# Editing a nanobody against an Oceanobacillus Ltp-like domain

The nanobody covered a largely helical surface, rich in aromatic and acidic side chains, on a putative host cell surface-exposed lipoprotein Ltp-like HTH region domain-containing protein from Oceanobacillus. All structures and outcomes here were computational predictions, not experimental measurements.

Target sequence: MSVSQENAIRQAESYLDFSAFSKSGLIEQLEYEGFSKEDATFAVENIEVDWRAQAVLHAESYLDFSGFSRSGLIDQLLYEGHSEADANYAAEQVGL

Starting nanobody, which was the first lead: EVQLVESGGGLVQAGGSLRLSCVASGIGARLFRVAWYRQPPGNERDWVATIRGDKTNYADSVKGRFTVSRDNAKNTLYLQMNSLEPEDTATYYCWDLTRNIWGQGTLVTVSS

Structure prediction before any mutation:
């Protein structure tokens, strides 16, 4: 594991401590920070994350500060990069 | 270490326009995922729009009237608000979703 890969993992773990992400969204965030696509992908695939649970957390974060219809929340979660299955699951788990 | 500051609020007549800014400051301050929320007087916050990279999504109530844009050189996000109505009166906040930090808000008052 290179120093760059180790740094990408550390950064990914740090972001997950503060916010919910989709898998693709976290990769894009790391690329925006300057990591290569390869190192960002490696990092996200080498940390143990329940992406379905992340979709639920993401839904909750939006709902903490605003109401949403079921379709509006699903649309927002799809926009955030969650799969359709995970977005639907998250909407169901938060009671929508 | 990173702080967000909104600005550009003020009093405007219905039908008018305002542009709000969200400026990130601090070491490593780069805005990738930001949402705009607003809080009308005496009410809960409402989601307005989110920008992630160059992709945007808007609440139905503001589609076609509000536009989020980015100036990476200035580390600033803008909310352009057109065709303002009294119901747009609120304190507007930006939220860095990645770092889970909020600005202190800027007040927009739309008079009839």
């Amino acid at each position: 594991m290179s120093v760059s890969q180790e740094n990408a993992i550390r950064q990914a773990e740090s972001y997950l401590d503060f916010s919910a992400f989709s898998k693709s969204g976290l990769i894009e965030q790391l690329e925006y920070e300057g990591f290569s696509k390869e190192d960002a992908t490696f990092a996200v695939e080498n940390i143990e994350v329940d992406w379905r649970a992340q979709a639920v957390l993401h839904a909750e974060s939006y709902l903490d500060f605003s109401g949403f219809s079921r379709s509006g929340l699903i649309d927002q979660l799809l926009y955030e990069g969650h799969s359709e299955a995970d977005a639907n699951y998250a909407a169901e788990q938060v009671g929508l | 270490e990173v702080q967000l500051v909104e600005s550009g609020g003020g009093l405007v007549q219905a039908g008018g326009s305002l542009r709000l800014s969200c400026v990130a400051s601090g070491i490593g301050a780069r805005l990738f995922r930001v949402a705009w929320y607003r809080q009308p007087p005496g009410n809960e916050r409402d989601w307005v729009a989110t920008i992630r990279g160059d992709k945007t999504n808007y609440a139905d109530s503001v589609k076609g009237r509000f536009t989020v844009s980015r100036d990476n050189a200035k580390n600033t996000l803008y909310l352009q608000m057109n065709s303002l109505e009294p119901e747009d009166t609120a304190t507007y906040y930006c939220w860095d979703l990645t770092r889970n930090i909020w600005g202190q808000g800027t007040l927009v008052t739309v008079s009839s």

Residues were numbered sequentially along each chain, not by an antibody scheme. All edits were in the binder, and each candidate was built on and compared with the current lead.

## Lysine in place of Arg30

Arg30, in CDR1, lay against target Tyr32 and hydrogen-bonded to its backbone. With lysine there, the candidate ranked about the same and was not kept. Lysine preserved the packing without the hydrogen bond, which suggested that the bond mattered little.

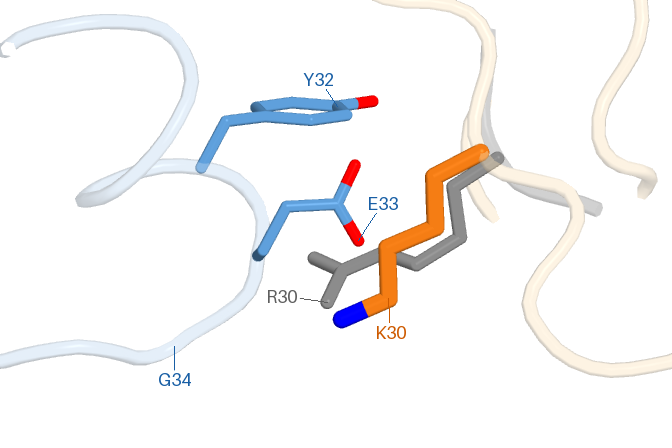
Lysine in place of Arg30 near target Tyr32 and Glu33, with the old side chain gray, the new one orange and target residues blue. Each close-up shows one of several predicted models, with close polar atoms joined by dashes; some don't hold up in repeat predictions, and the text doesn't count them.

## Tyrosine in place of Arg33 and valine in place of Ile51

Arg33, in CDR1, contacted target Phe21 and hydrogen-bonded to His58 and the Ala20 backbone, while Ile51, in CDR2, only grazed target Tyr79. The pair was favored by the calculation and became the current lead.

Tyrosine kept the Phe21 and His58 contacts and added packing and a hydrogen bond with target Glu80. Valine remained peripheral, and binder Leu31 and Arg52 lost some contacts. A ring bearing a hydroxyl plausibly suited this partly aromatic, partly polar site, although this candidate could not separate the edits.

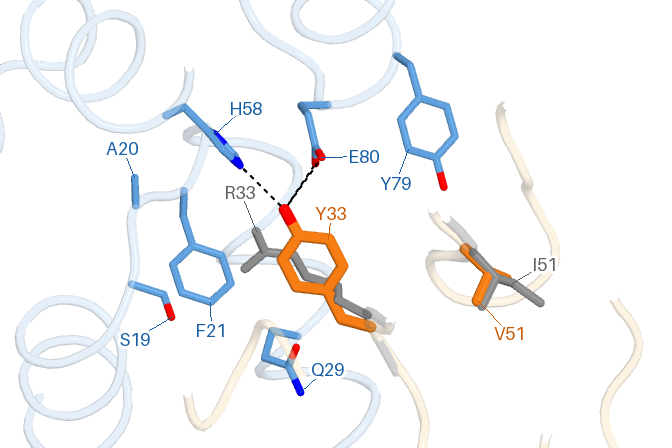
Tyrosine in place of Arg33 and valine in place of Ile51, with target Phe21, His58, Tyr79 and Glu80.

## Phenylalanine in place of Thr56

Thr56, in CDR2, made only glancing contact with target Tyr79. Phenylalanine ranked worse and was dropped. Its ring stayed equally marginal, while binder Lys55 gained a salt bridge to target Glu28 and packing against Tyr79. These contacts did not explain the decline.

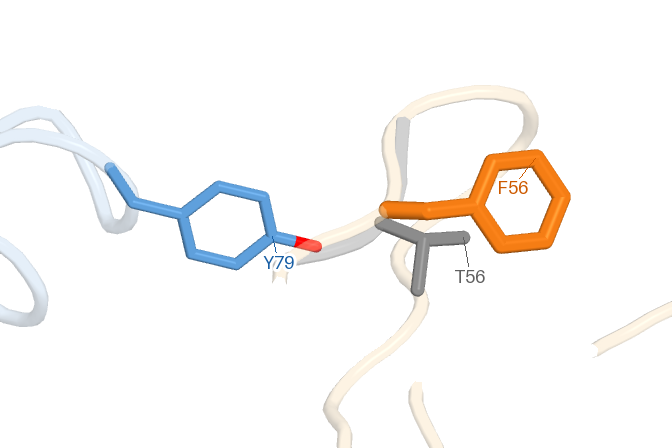
Phenylalanine in place of Thr56, beside target Tyr79.

## Glycine in place of Phe32 and leucine in place of Asn100

Phe32, in CDR1, rested on target Glu28, Gln29 and Tyr32, and Asn100, in CDR3, brushed target Phe18 and Ser19. The candidate underperformed badly in silico and could not be placed reliably on the target. Losing the ring may have removed an anchor and loosened CDR1, but leucine could also have contributed.

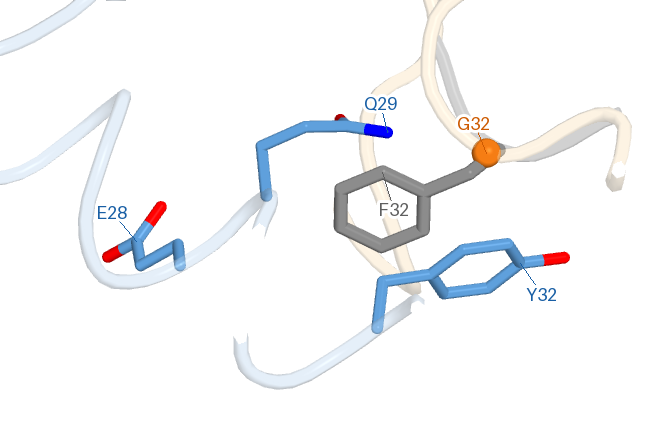
Glycine in place of Phe32, with target Glu28, Gln29 and Tyr32.

## Tyrosine in place of Phe32 and isoleucine in place of Asn57

Phe32 sat against the target's Glu28, Gln29 and Tyr32. Asn57, in CDR2, hydrogen-bonded to target Asp75 and Gln76 and leaned on Tyr79. The combination was computed to be strongly unfavorable. The new tyrosine retained the ring's contacts, whereas isoleucine packed against Gln76 and Tyr79 without hydrogen bonds, making the lost amide the likelier cause.

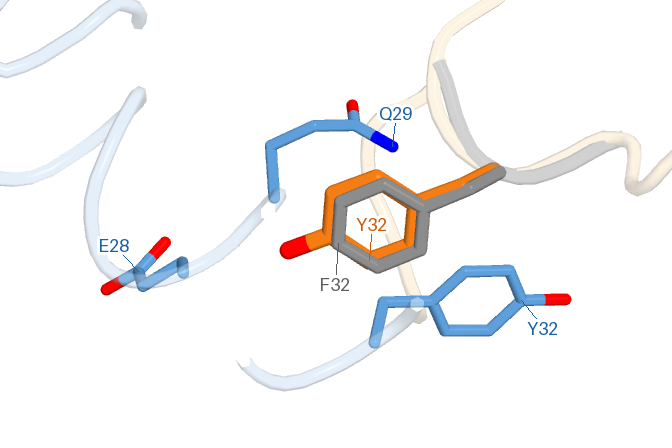
Tyrosine in place of Phe32, with target Glu28, Gln29 and Tyr32.

## Asparagine in place of Tyr33

Binder Tyr33 spanned target Phe21, His58 and Glu80. Asparagine ranked far worse. Only the hydrogen bond to Glu80 survived, and binder Trp47 and Thr50 lost contact with target Tyr62, despite new backbone hydrogen bonds elsewhere. The short amide probably could not fill the site.

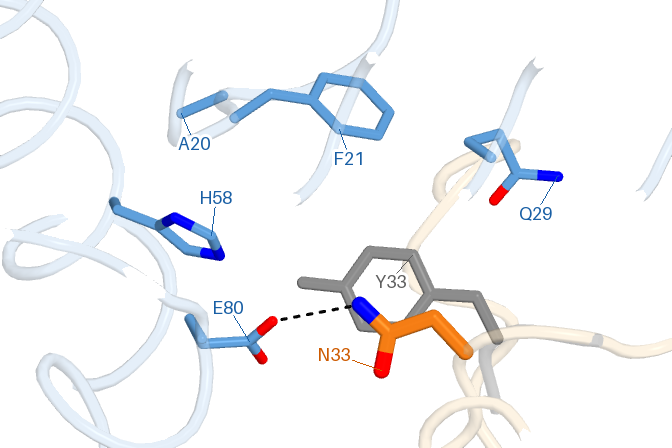
Asparagine in place of Tyr33, with target Phe21, His58 and Glu80.

## Lysine in place of Thr56

Thr56 lay at the fringe of target Tyr79. The calculation disfavored lysine here. As with phenylalanine, the new side chain hardly engaged the target, and binder Lys55 gained contacts with target Glu28 and Tyr79. Threonine may have supported the local backbone shape, but the contacts offered no explanation.

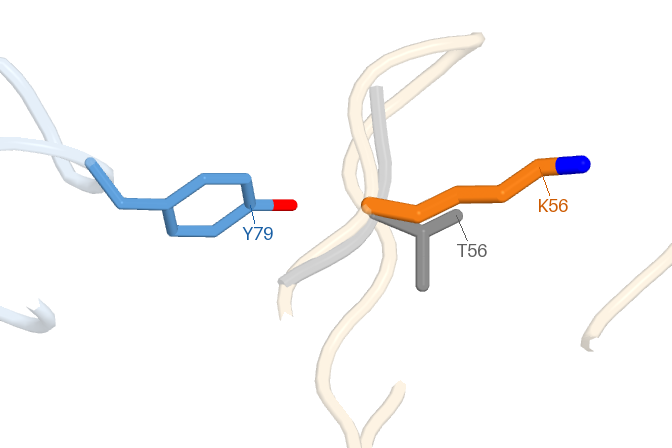
Lysine in place of Thr56, beside target Tyr79.

## Tyrosine in place of Phe32

This candidate changed only the ring that met target Glu28, Gln29 and Tyr32. It ranked level with the current lead, which stayed in place. The packing was preserved, and the hydroxyl appeared harmless. This pointed to isoleucine in place of Asn57 as the main liability in the earlier pair.

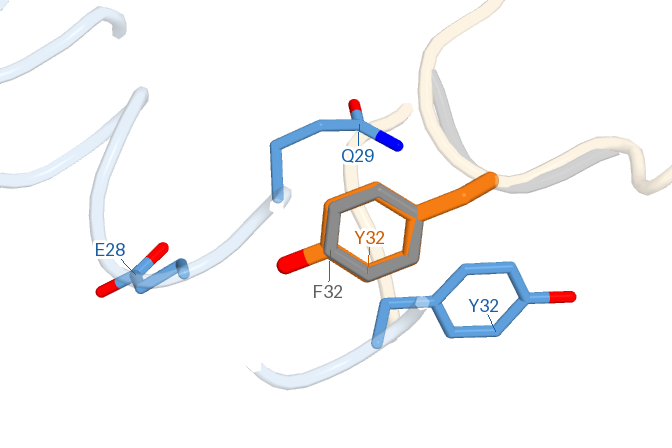
Tyrosine in place of Phe32 as a single edit, with target Glu28, Gln29 and Tyr32.

## Serine in place of Arg30

In the current lead, Arg30 touched target Tyr32 and formed a salt bridge with target Glu33. Serine outperformed it in silico and was carried forward. The Tyr32 contact remained and the salt bridge disappeared, so the contacts did not account for the gain. Perhaps a long, flexible cation, whether arginine or lysine, cost more to hold in place than it returned.

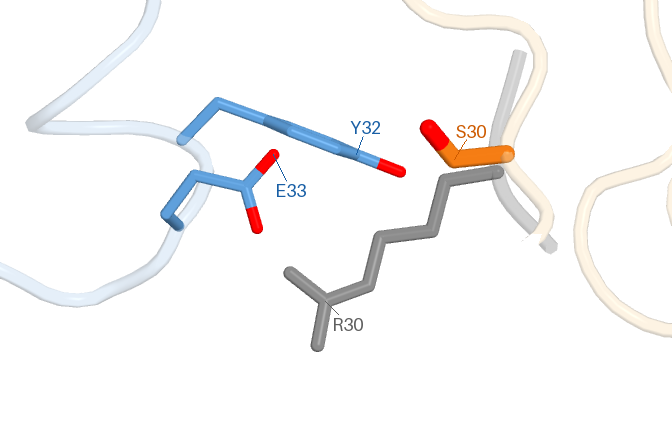
Serine in place of Arg30, with target Tyr32 and Glu33.

## Asparagine in place of Trp95

Trp95, at the base of CDR3, pressed against target Ser61 and Phe65. The candidate ranked better and became the current lead. Asparagine made no persistent target contact, so no new interaction explained the result. Removing the bulky indole may have eased crowding near Phe65, which binder Tyr37, Arg45 and Trp102 still covered.

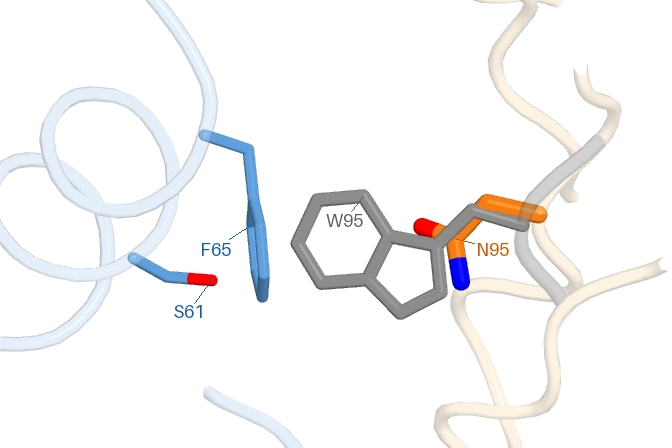
Asparagine in place of Trp95, with target Ser61 and Phe65.

## Arginine in place of Tyr33

Binder Tyr33 packed against target Phe21 and Glu80 and hydrogen-bonded to His58 and Glu80. Restoring the starting residue was strongly disfavored by the calculation.

Arginine reached Phe21 and His58 and formed a salt bridge with Glu80, but binder Arg52 lost its own bridge to that glutamate. Binder Trp47 and Thr50 also disengaged from target Tyr62. The arginines may have competed for Glu80. Since Val51 was retained, the result supported tyrosine as the source of the earlier gain.

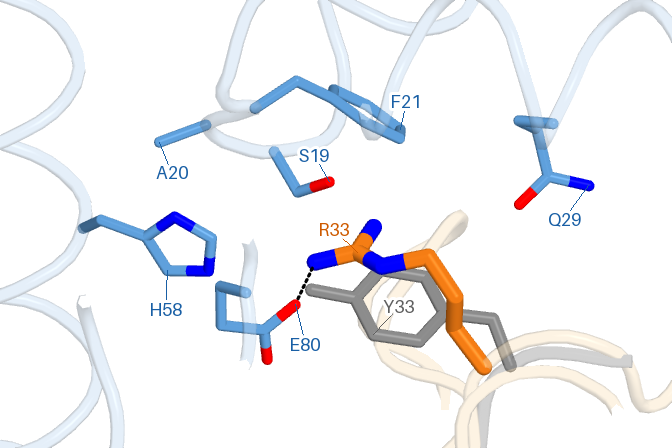
Arginine in place of Tyr33, with target Phe21, His58 and Glu80.

## Methionine in place of Thr50 and isoleucine in place of Val51

Thr50, in CDR2, hydrogen-bonded to target Tyr62 and Gln76 and, through its backbone, to Tyr79, against which it also packed. Val51 scarcely reached Tyr79. Together, the edits ranked far worse.

Methionine touched Tyr62 and Tyr79 without hydrogen bonds, and isoleucine stayed peripheral. Binder Trp47 lost target Tyr62, and binder Asn57 lost target Asp75. Disruption of the polar network around position 50 was the likely cause, though neither edit was tested alone.

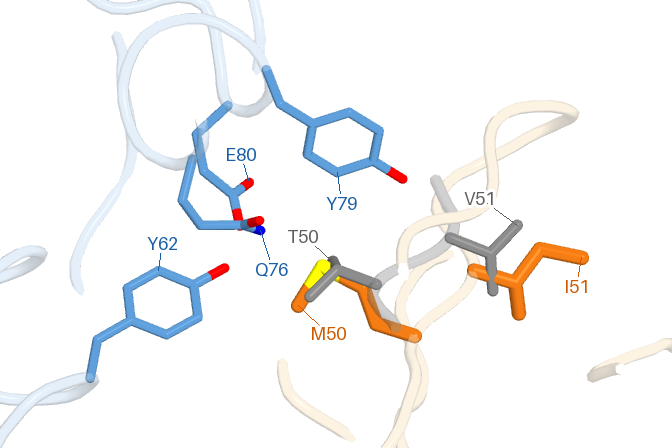
Methionine in place of Thr50 and isoleucine in place of Val51, with target Tyr62, Gln76 and Tyr79.

## Methionine in place of Thr50 and histidine in place of Arg52

Thr50 linked target Tyr62, Gln76 and Tyr79. Arg52, also in CDR2, formed salt bridges with target Glu28 and Glu80 and backbone-mediated hydrogen bonds with Tyr79 and Glu80. This pair was computed to be highly unfavorable, and no dependable binding geometry emerged. Histidine, shorter and mostly neutral, would be unlikely to span the glutamates, but its effect could not be separated from methionine's.

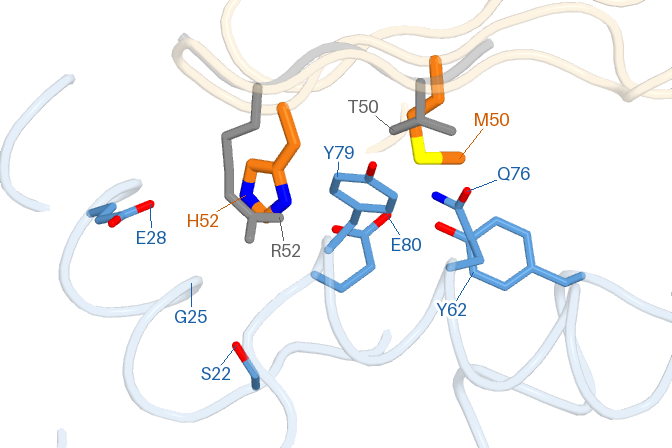
Methionine in place of Thr50 and histidine in place of Arg52, with target Glu28, Tyr62, Gln76, Tyr79 and Glu80.

## Asparagine in place of Tyr33, with Ser30 and Asn95 present

Binder Tyr33 still contacted target Phe21, His58 and Glu80. Asparagine underperformed by a wide margin in this background too. It held only Glu80, and binder Trp47 and Thr50 again lost target Tyr62. That loss accompanied every replacement of this tyrosine, suggesting that it helped seat the neighboring interface.

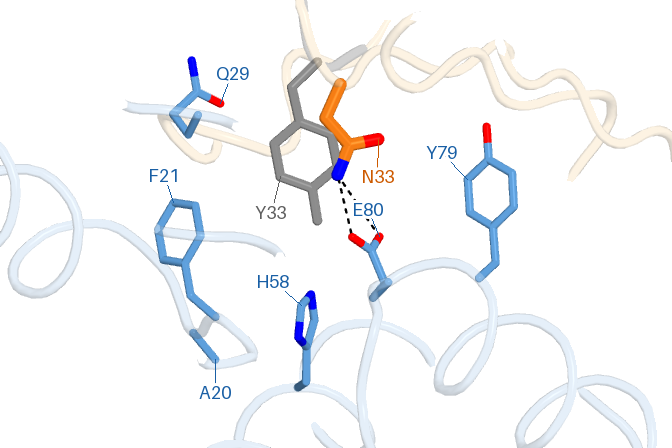
Asparagine in place of Tyr33, near target Phe21, His58 and Glu80.

## Serine in place of Thr50 and aspartate in place of Thr56

Thr50 hydrogen-bonded to target Tyr62, Gln76 and Tyr79, while Thr56 skimmed Tyr79. The calculation heavily disfavored this candidate.

Serine kept the Gln76 bond and Tyr79 packing but lost the other hydrogen bonds, and aspartate remained marginal. Binder Trp47 and Asn57 lost target Tyr62 and Asp75, respectively. Threonine's methyl group may have oriented the hydroxyl at position 50, although added negative charge near an acidic surface could also have hurt.

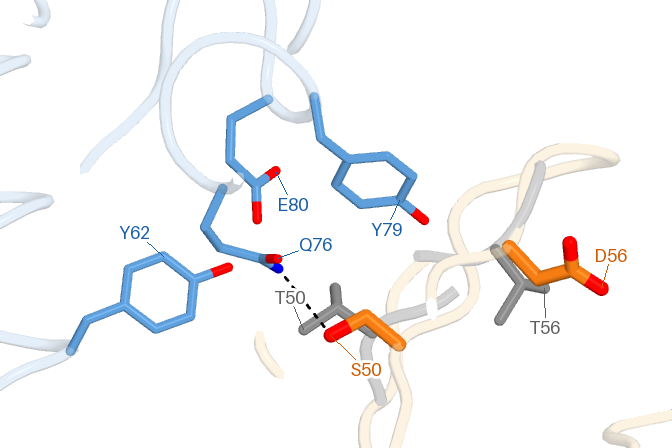
Serine in place of Thr50 and aspartate in place of Thr56, with target Tyr62, Gln76 and Tyr79.

## Histidine in place of Thr98 and leucine in place of Asn100

Thr98, in CDR3, packed against target Tyr15 and Gln29 and hydrogen-bonded to Gln29 and, through its backbone, to Ser19. Asn100 lightly touched target Phe18 and Ser19. The candidate ranked much worse.

Histidine retained only Tyr15, leucine met target Phe65, and binder Arg99 lost its salt bridge to target Glu33. CDR3 had probably shifted, though either edit could have been responsible.

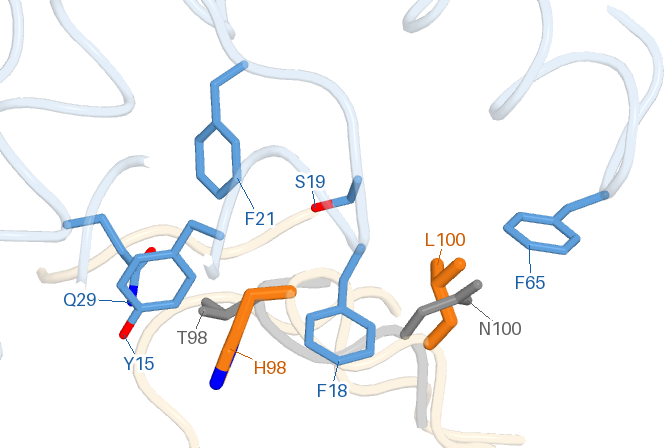
Histidine in place of Thr98 and leucine in place of Asn100, with target Tyr15, Ser19, Gln29 and Phe65.

## The final design

The best design carried serine in place of Arg30, tyrosine in place of Arg33, valine in place of Ile51 and asparagine in place of Trp95. It ranked far better than the starting nanobody, and its interface was predicted with confidence.

Final sequence: EVQLVESGGGLVQAGGSLRLSCVASGIGASLFYVAWYRQPPGNERDWVATVRGDKTNYADSVKGRFTVSRDNAKNTLYLQMNSLEPEDTATYYCNDLTRNIWGQGTLVTVSS

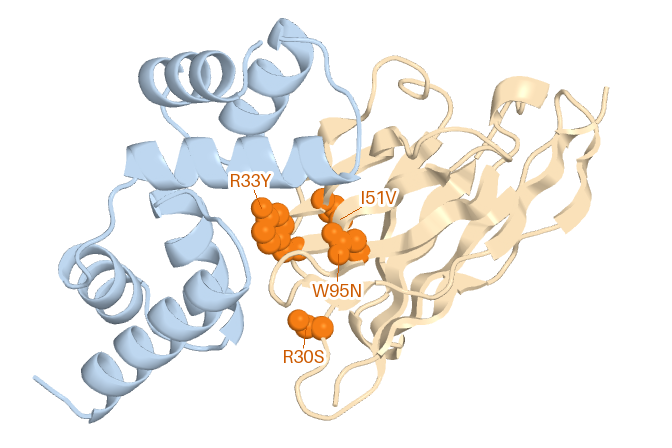
The final complex, with the target pale blue, the binder pale orange and side chains that differ from the start as orange spheres.

## What the predictions favored at this surface

The clearest preference was for tyrosine at binder position 33, packing against target Phe21 and hydrogen-bonding to His58 and Glu80. Position 32 accepted phenylalanine or tyrosine against target Glu28, Gln29 and Tyr32. Serine was favored over arginine at 30, and asparagine over tryptophan at 95.

Paired edits suggested, less directly, that several polar binder residues were worth preserving: Thr50 for target Tyr62, Gln76 and Tyr79, Arg52 for Glu28 and Glu80, Asn57 for Asp75 and Gln76, and Thr98 for Ser19 and Gln29. The binder's unedited framework residues Tyr37, Arg45, Trp47 and Trp102 covered the aromatic patch of target Tyr62, Phe65 and Phe68.

The predictions argued against arginine or asparagine at binder position 33 and phenylalanine or lysine at 56. More tentatively, they disfavored removing the ring at 32 or exchanging the hydrogen-bonding side chains at 50 and 57 for hydrophobic ones.